# Tuning a minibinder against peptide deformylase

The target is peptide deformylase from the Patescibacteria group.

Target sequence: MILPITTYPTPSLFEASEHIDAPFLLRKETQTLIDNMIDTMYADDGIGLAAPQIGKNIQLCVIGRDAFKDHDNPQDTALINPRWEPMSRKKVWDTEGCLSVPKTYGKVRRYKEIRVVAKDRTGKELIFEAKGFLARVIQHEVDHLNGILFIDKAKGIYTV

Starting binder: MSEAEKLLEESNSPEEFLEKLKEAGSSLMNMYYLARRLTREMKKAGYKWKELKKALKKIAKAQ

All structures here are computer models, and every effect on binding is predicted from them rather than measured.

## Helix 4 and the loop before helix 3

Does p.Ala55Met + p.Lys58Leu + p.Ala62Arg give the binder improved recognition of the target?

No, predicted recognition worsens. These helix 4 positions keep their target partners, Val160, Tyr158 and Lys107, and Arg62 also reaches target Tyr158. However, binder Gln63 loses its hydrogen bond to target Asp94. The starting binder remains the parent sequence, which only an improved design replaces.

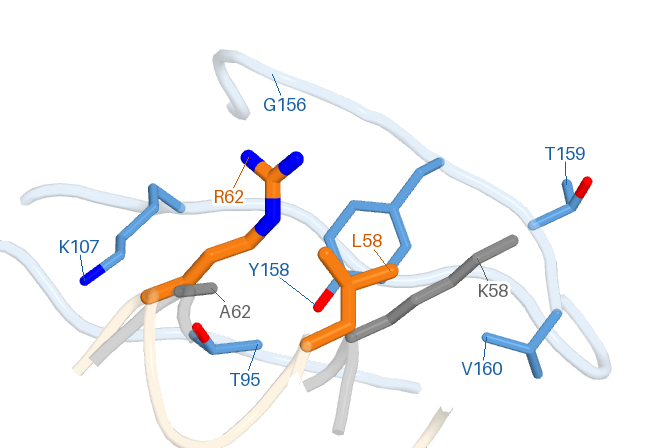
Binder p.Ala62Arg + p.Lys58Leu near target Lys107 and Tyr158, with old side chains gray, new ones orange and target residues blue. Throughout, dashed lines are the polar contacts of just the one model drawn; the text goes by what most predictions agree on, which may be fewer bonds.

Does binding rise after p.Ser26Ile + p.Lys58Glu?

No, predicted binding falls. Isoleucine lacks the hydroxyl through which the binder's loop residue Ser26 hydrogen-bonds to target Asp70, and Glu58 only grazes target Tyr158. Either loss could contribute.

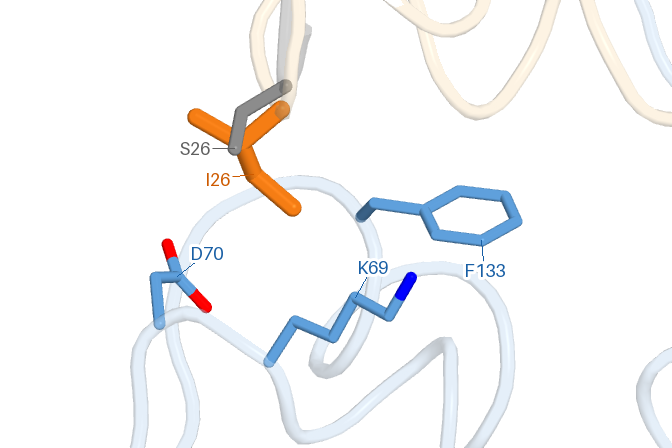
Binder p.Ser26Ile beside target Lys69 and Asp70.

## Helix 3 and its neighbors

Which way does affinity move with p.Asn30Phe + p.Ile59Trp?

Sharply downward, by prediction. In the parent sequence, Asn30 hydrogen-bonds to target Asp94 and the Thr95 backbone, while Ile59 rests against target Tyr105. The design cannot be placed reliably on the target, so crowding by the aromatic rings is only a guess.

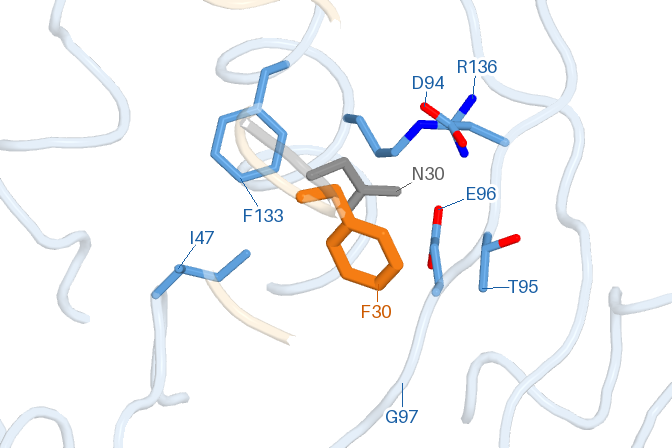
Binder p.Asn30Phe near target Asp94, Thr95 and Phe133.

After p.Met29Leu + p.Arg37Tyr, does the binder bind more or less avidly?

Less avidly, the model suggests. Leu29 keeps target Phe133 but loses Asp66 and Lys69, while Tyr37 keeps target Leu99 but loses Cys98. Branched leucine may lack the reach that suits position 29.

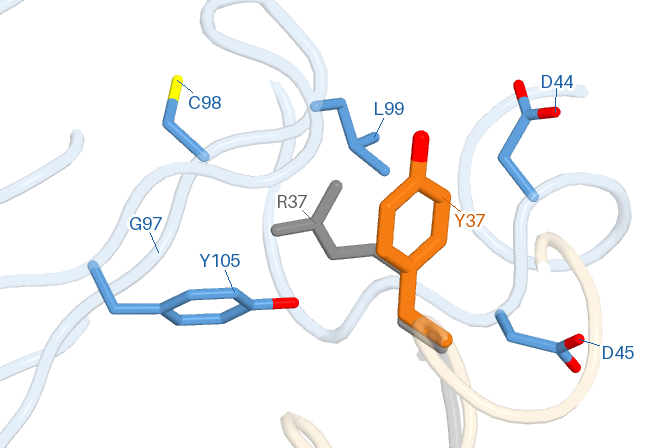
Binder p.Arg37Tyr near target Cys98 and Leu99.

Would p.Asn30Gln + p.Arg36Asn + p.Lys58Ser likely compromise the binder's hold?

Yes, the predicted hold weakens greatly. The longer Gln30 no longer hydrogen-bonds to target Asp94, neutral Asn36 forfeits the salt bridge to target Asp45, and short Ser58 scarcely reaches target Tyr158. The lost polar pairings are plausible causes.

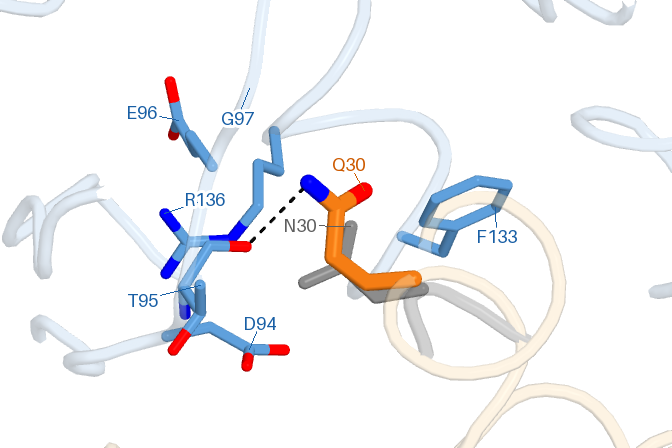
Binder p.Asn30Gln near target Asp94 and Arg136.

## Facing target Lys103 and Lys107

Does p.Ser2Asn + p.Ala45Glu + p.Ala62Asn improve recognition?

Yes, predicted recognition improves, and this design becomes the parent sequence. Binder Glu45 forms a salt bridge with target Lys103, where alanine has no lasting contact. Asn62 adds a backbone hydrogen bond to target Thr95 and packing against Tyr158. These gains may outweigh the bond lost between binder Gln63 and target Asp94. Position 2 stays outside the interface.

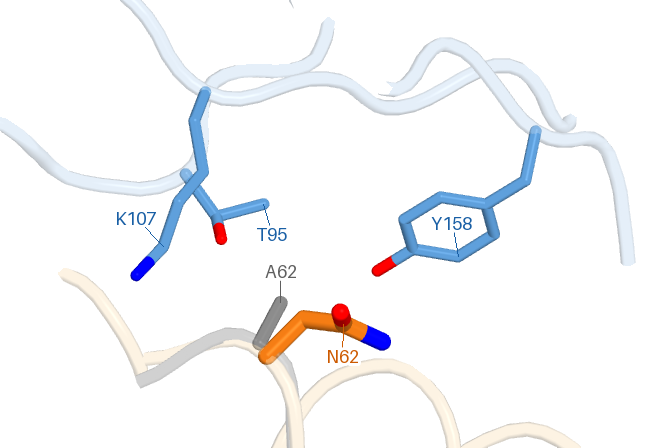
Binder p.Ala62Asn near target Thr95, Lys107 and Tyr158.

Does binding rise after p.Leu38Met + p.Lys58Asn + p.Asn62Asp?

No, predicted binding stays about flat, and the parent sequence is kept. Met38 gains packing and a backbone hydrogen bond with target Tyr105, while positions 58 and 62 lose hydrogen bonds to target Thr159, Thr95 and Lys107. Gains and losses may cancel.

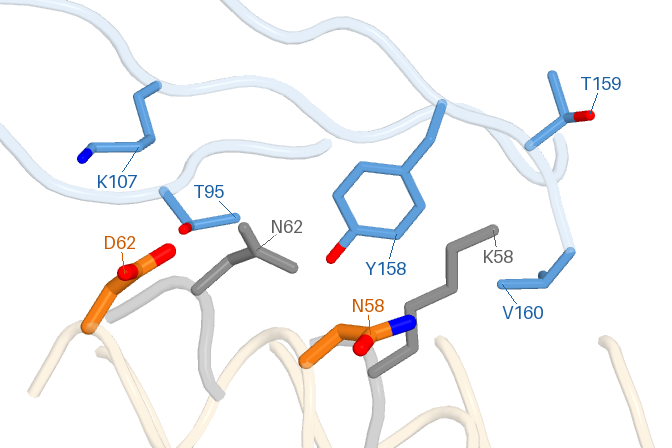
Binder p.Asn62Asp + p.Lys58Asn near target Lys107 and Tyr158.

## Around target Phe133 and Tyr105

Which way does affinity move with p.Met29Arg + p.Glu41Leu?

Upward in the prediction, so both mutations join the parent sequence. Arg29 stays against target Phe133 and forms a salt bridge with Asp70, despite the target's positive Lys69 nearby. Leu41 lies against target Lys103, and binder Lys44 pairs with target Asp44. Together these seem to outweigh losses that include binder Ser26's hydrogen bond.

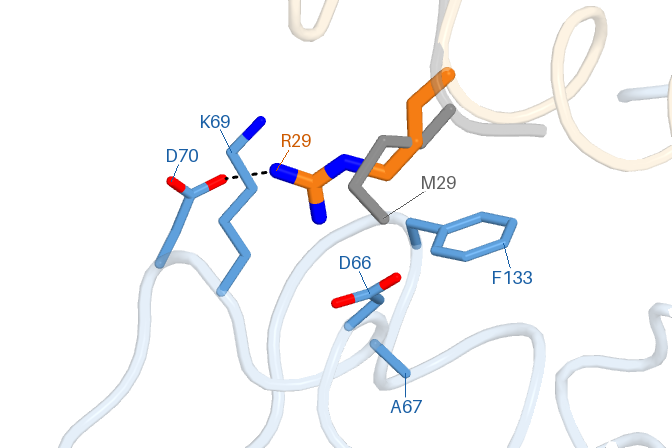
Binder p.Met29Arg near target Lys69, Asp70 and Phe133.

After p.Leu41Met + p.Ile59Leu, is binding more or less avid?

Apparently neither; modelled binding looks about unchanged. Both swaps preserve hydrophobic character, which may explain the tolerance. Met41 touches target Pro102 as well as Lys103, and Leu59 still meets target Tyr105. Neither mutation is carried forward.

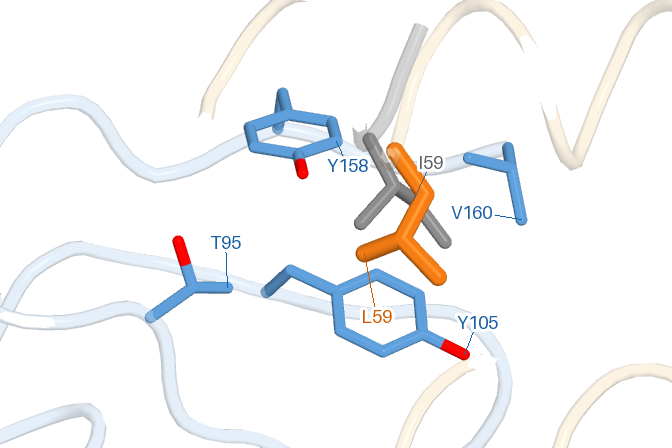
Binder p.Ile59Leu beside target Tyr105.

Would p.Asn30Trp + p.Lys58Val + p.Gln63Tyr likely compromise the hold?

Yes, severely, according to the prediction. Trp30 spreads onto target Ile47, Arg136 and Val137 but loses the hydrogen bond to the target's Thr95 backbone. Val58 and Tyr63 drop hydrogen bonds to target Thr159 and Thr95, respectively. Extra packing apparently fails to compensate.

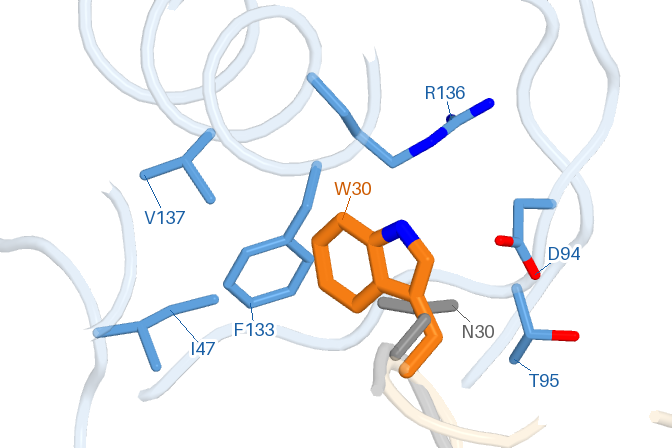
Binder p.Asn30Trp near target Ile47, Asp94 and Phe133.

Does p.Tyr33Glu + p.Leu34Lys + p.Leu38Arg confer improved recognition?

No, predicted recognition is far worse, and no trustworthy binding arrangement emerges. In the parent sequence, Tyr33 touches target Ile47 and Phe133 and hydrogen-bonds to Asp66, while the leucines cover target Tyr105 and Val160. Burying charges against these largely nonpolar surfaces is probably costly.

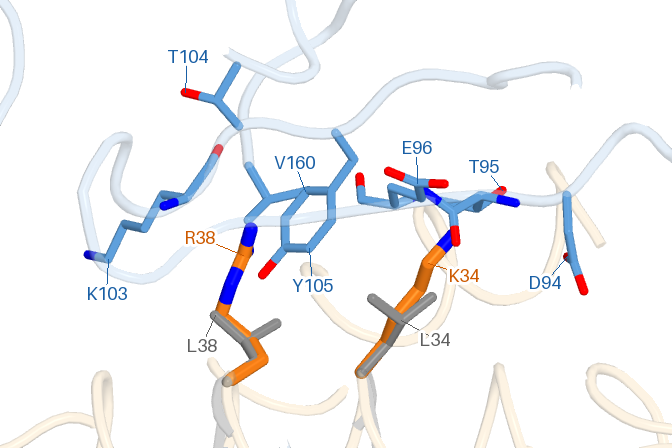
Binder p.Leu34Lys + p.Leu38Arg, overlaid on the parent sequence's pose, near target Tyr105 and Val160.

Does binding rise after p.Lys58Leu + p.Ile59Asn?

No, computed binding falls steeply. Leu58 cannot reproduce lysine's hydrogen bond to the target's Thr159 backbone. Asn59 gains a hydrogen bond to target Tyr158, but its polar amide may suit target Tyr105 less well than isoleucine or leucine does.

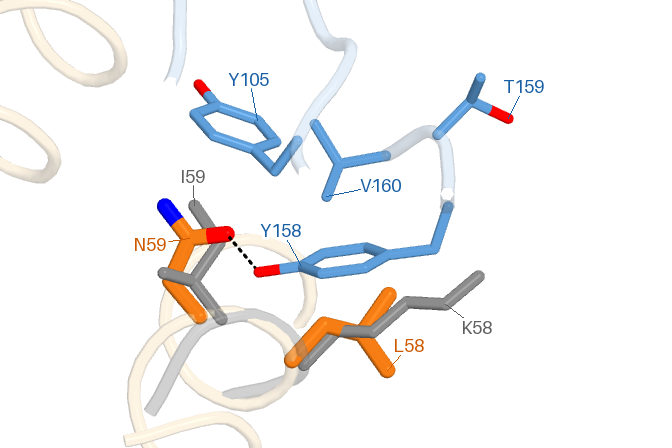
Binder p.Lys58Leu + p.Ile59Asn near target Tyr105, Tyr158 and Thr159.

Where does affinity go with p.Arg29Lys + p.Asn62Phe?

Downward, by prediction. Lys29 keeps the positive charge but trades the salt bridge with target Asp70 for a hydrogen bond to the target's Asp66 backbone. Phe62 keeps asparagine's contacts, so suspicion falls on position 29, although this design cannot separate the two.

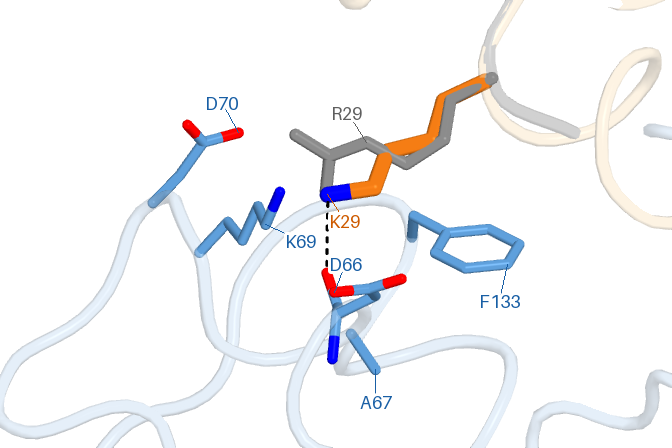
Binder p.Arg29Lys near target Asp66 and Asp70.

## Between target Thr95 and Lys103

After p.Leu34Asp + p.Glu45Arg, does the binder bind more or less avidly?

Far less avidly, the model suggests, and its placement is uncertain. Charge repulsion is plausible at both sites: aspartate replaces a leucine lying against target Glu96, and arginine replaces the acidic partner of target Lys103.

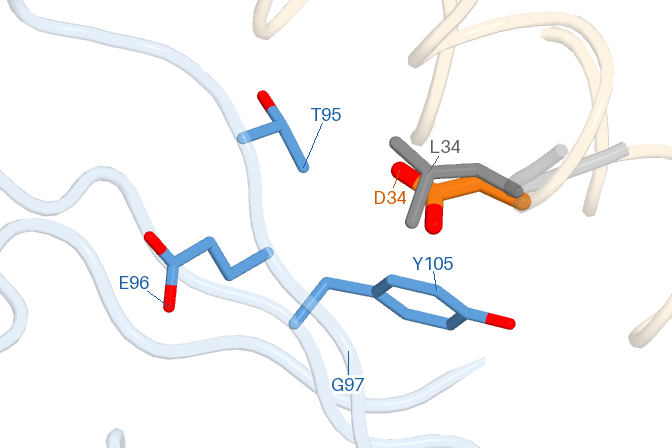
Binder p.Leu34Asp near target Glu96 and Tyr105.

Would p.Leu38Phe + p.Glu45Gln + p.Gln63Ser likely compromise the hold?

Yes, a much weaker hold is expected. Gln45 reduces the salt bridge with target Lys103 to a hydrogen bond, and Ser63 hardly reaches target Thr95 or Lys107. Phe38 still meets target Val160, but binder Ala55 no longer does, perhaps because of the ring's bulk.

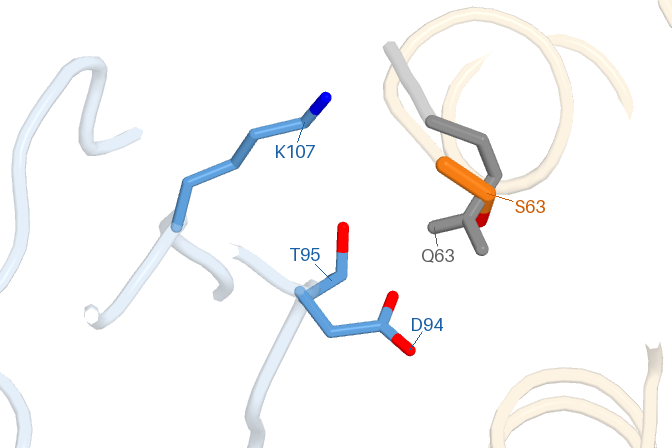
Binder p.Gln63Ser near target Thr95 and Lys107.

Does p.Leu34Phe + p.Glu45Tyr improve recognition?

No, predicted recognition worsens greatly, leaving no dependable complex to inspect. Phenylalanine may overfill leucine's place against target Thr95, Glu96 and Tyr105, and tyrosine lacks the charge to pair with target Lys103.

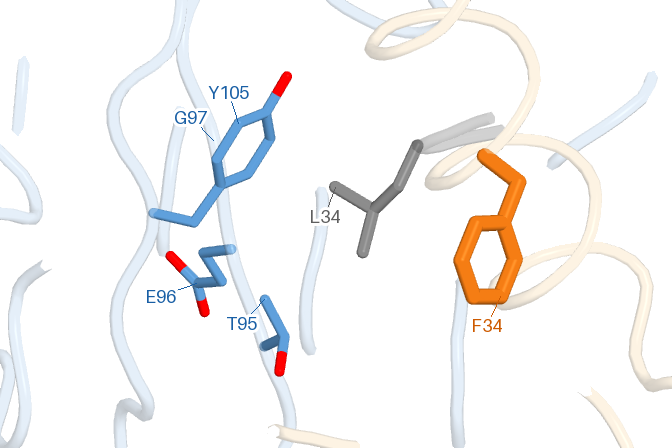
Binder p.Leu34Phe, overlaid on the parent sequence's pose, near target Thr95 and Tyr105.

## Beside target Leu99

Which way does affinity move with p.Arg37Pro + p.Lys48Gly?

Upward, by prediction, and both mutations are kept. Pro37 loses arginine's hydrogen bond to the target's Gly97 backbone and only brushes target Leu99, while loop position 48 makes no lasting contact either way. Binder Tyr33 and Arg40 gain packing against target Asp66 and Ala43, but binder Lys44 loses its salt bridge. These contacts do not clearly explain the gain, especially as proline usually strains a helix.

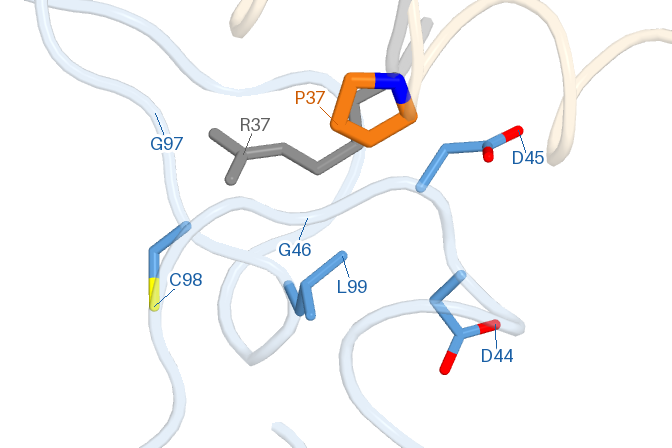
Binder p.Arg37Pro near target Asp45, Gly97 and Leu99.

## The whole interface

This last design is the best overall, with a confidently modelled interface and far better predicted binding than the start. It carries p.Ser2Asn + p.Met29Arg + p.Arg37Pro + p.Glu41Leu + p.Ala45Glu + p.Lys48Gly + p.Ala62Asn.

Final binder: MNEAEKLLEESNSPEEFLEKLKEAGSSLRNMYYLARPLTRLMKKEGYGWKELKKALKKIAKNQ

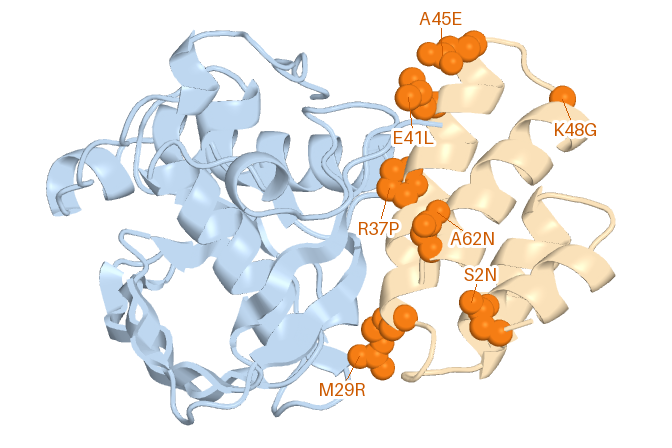
The final complex, with the target pale blue, the binder pale orange and side chains that differ from the start as orange spheres.

Because every design combines mutations, preferences at single positions are inferences. On binder helix 3, the predictions favor a small amide, Asn30, for target Asp94 and Thr95; aromatic Tyr33 for target Ile47 and Phe133; and aliphatic Leu34 and Leu38 for target Tyr105 and Val160. Around these they favor complementary charges: Arg29 for target Asp70, Arg36 and Arg40 for target Asp45, and Glu45 for target Lys103, with leucine or methionine at binder position 41.

Toward the binder's C terminus, they favor Lys58 and Asn62 beside target Tyr158, isoleucine or leucine at 59, and Gln63 reaching target Thr95. They disfavor enlarging Asn30, placing charges or aromatic rings at 34 or 38, making 59 polar, and removing the negative charge at 45.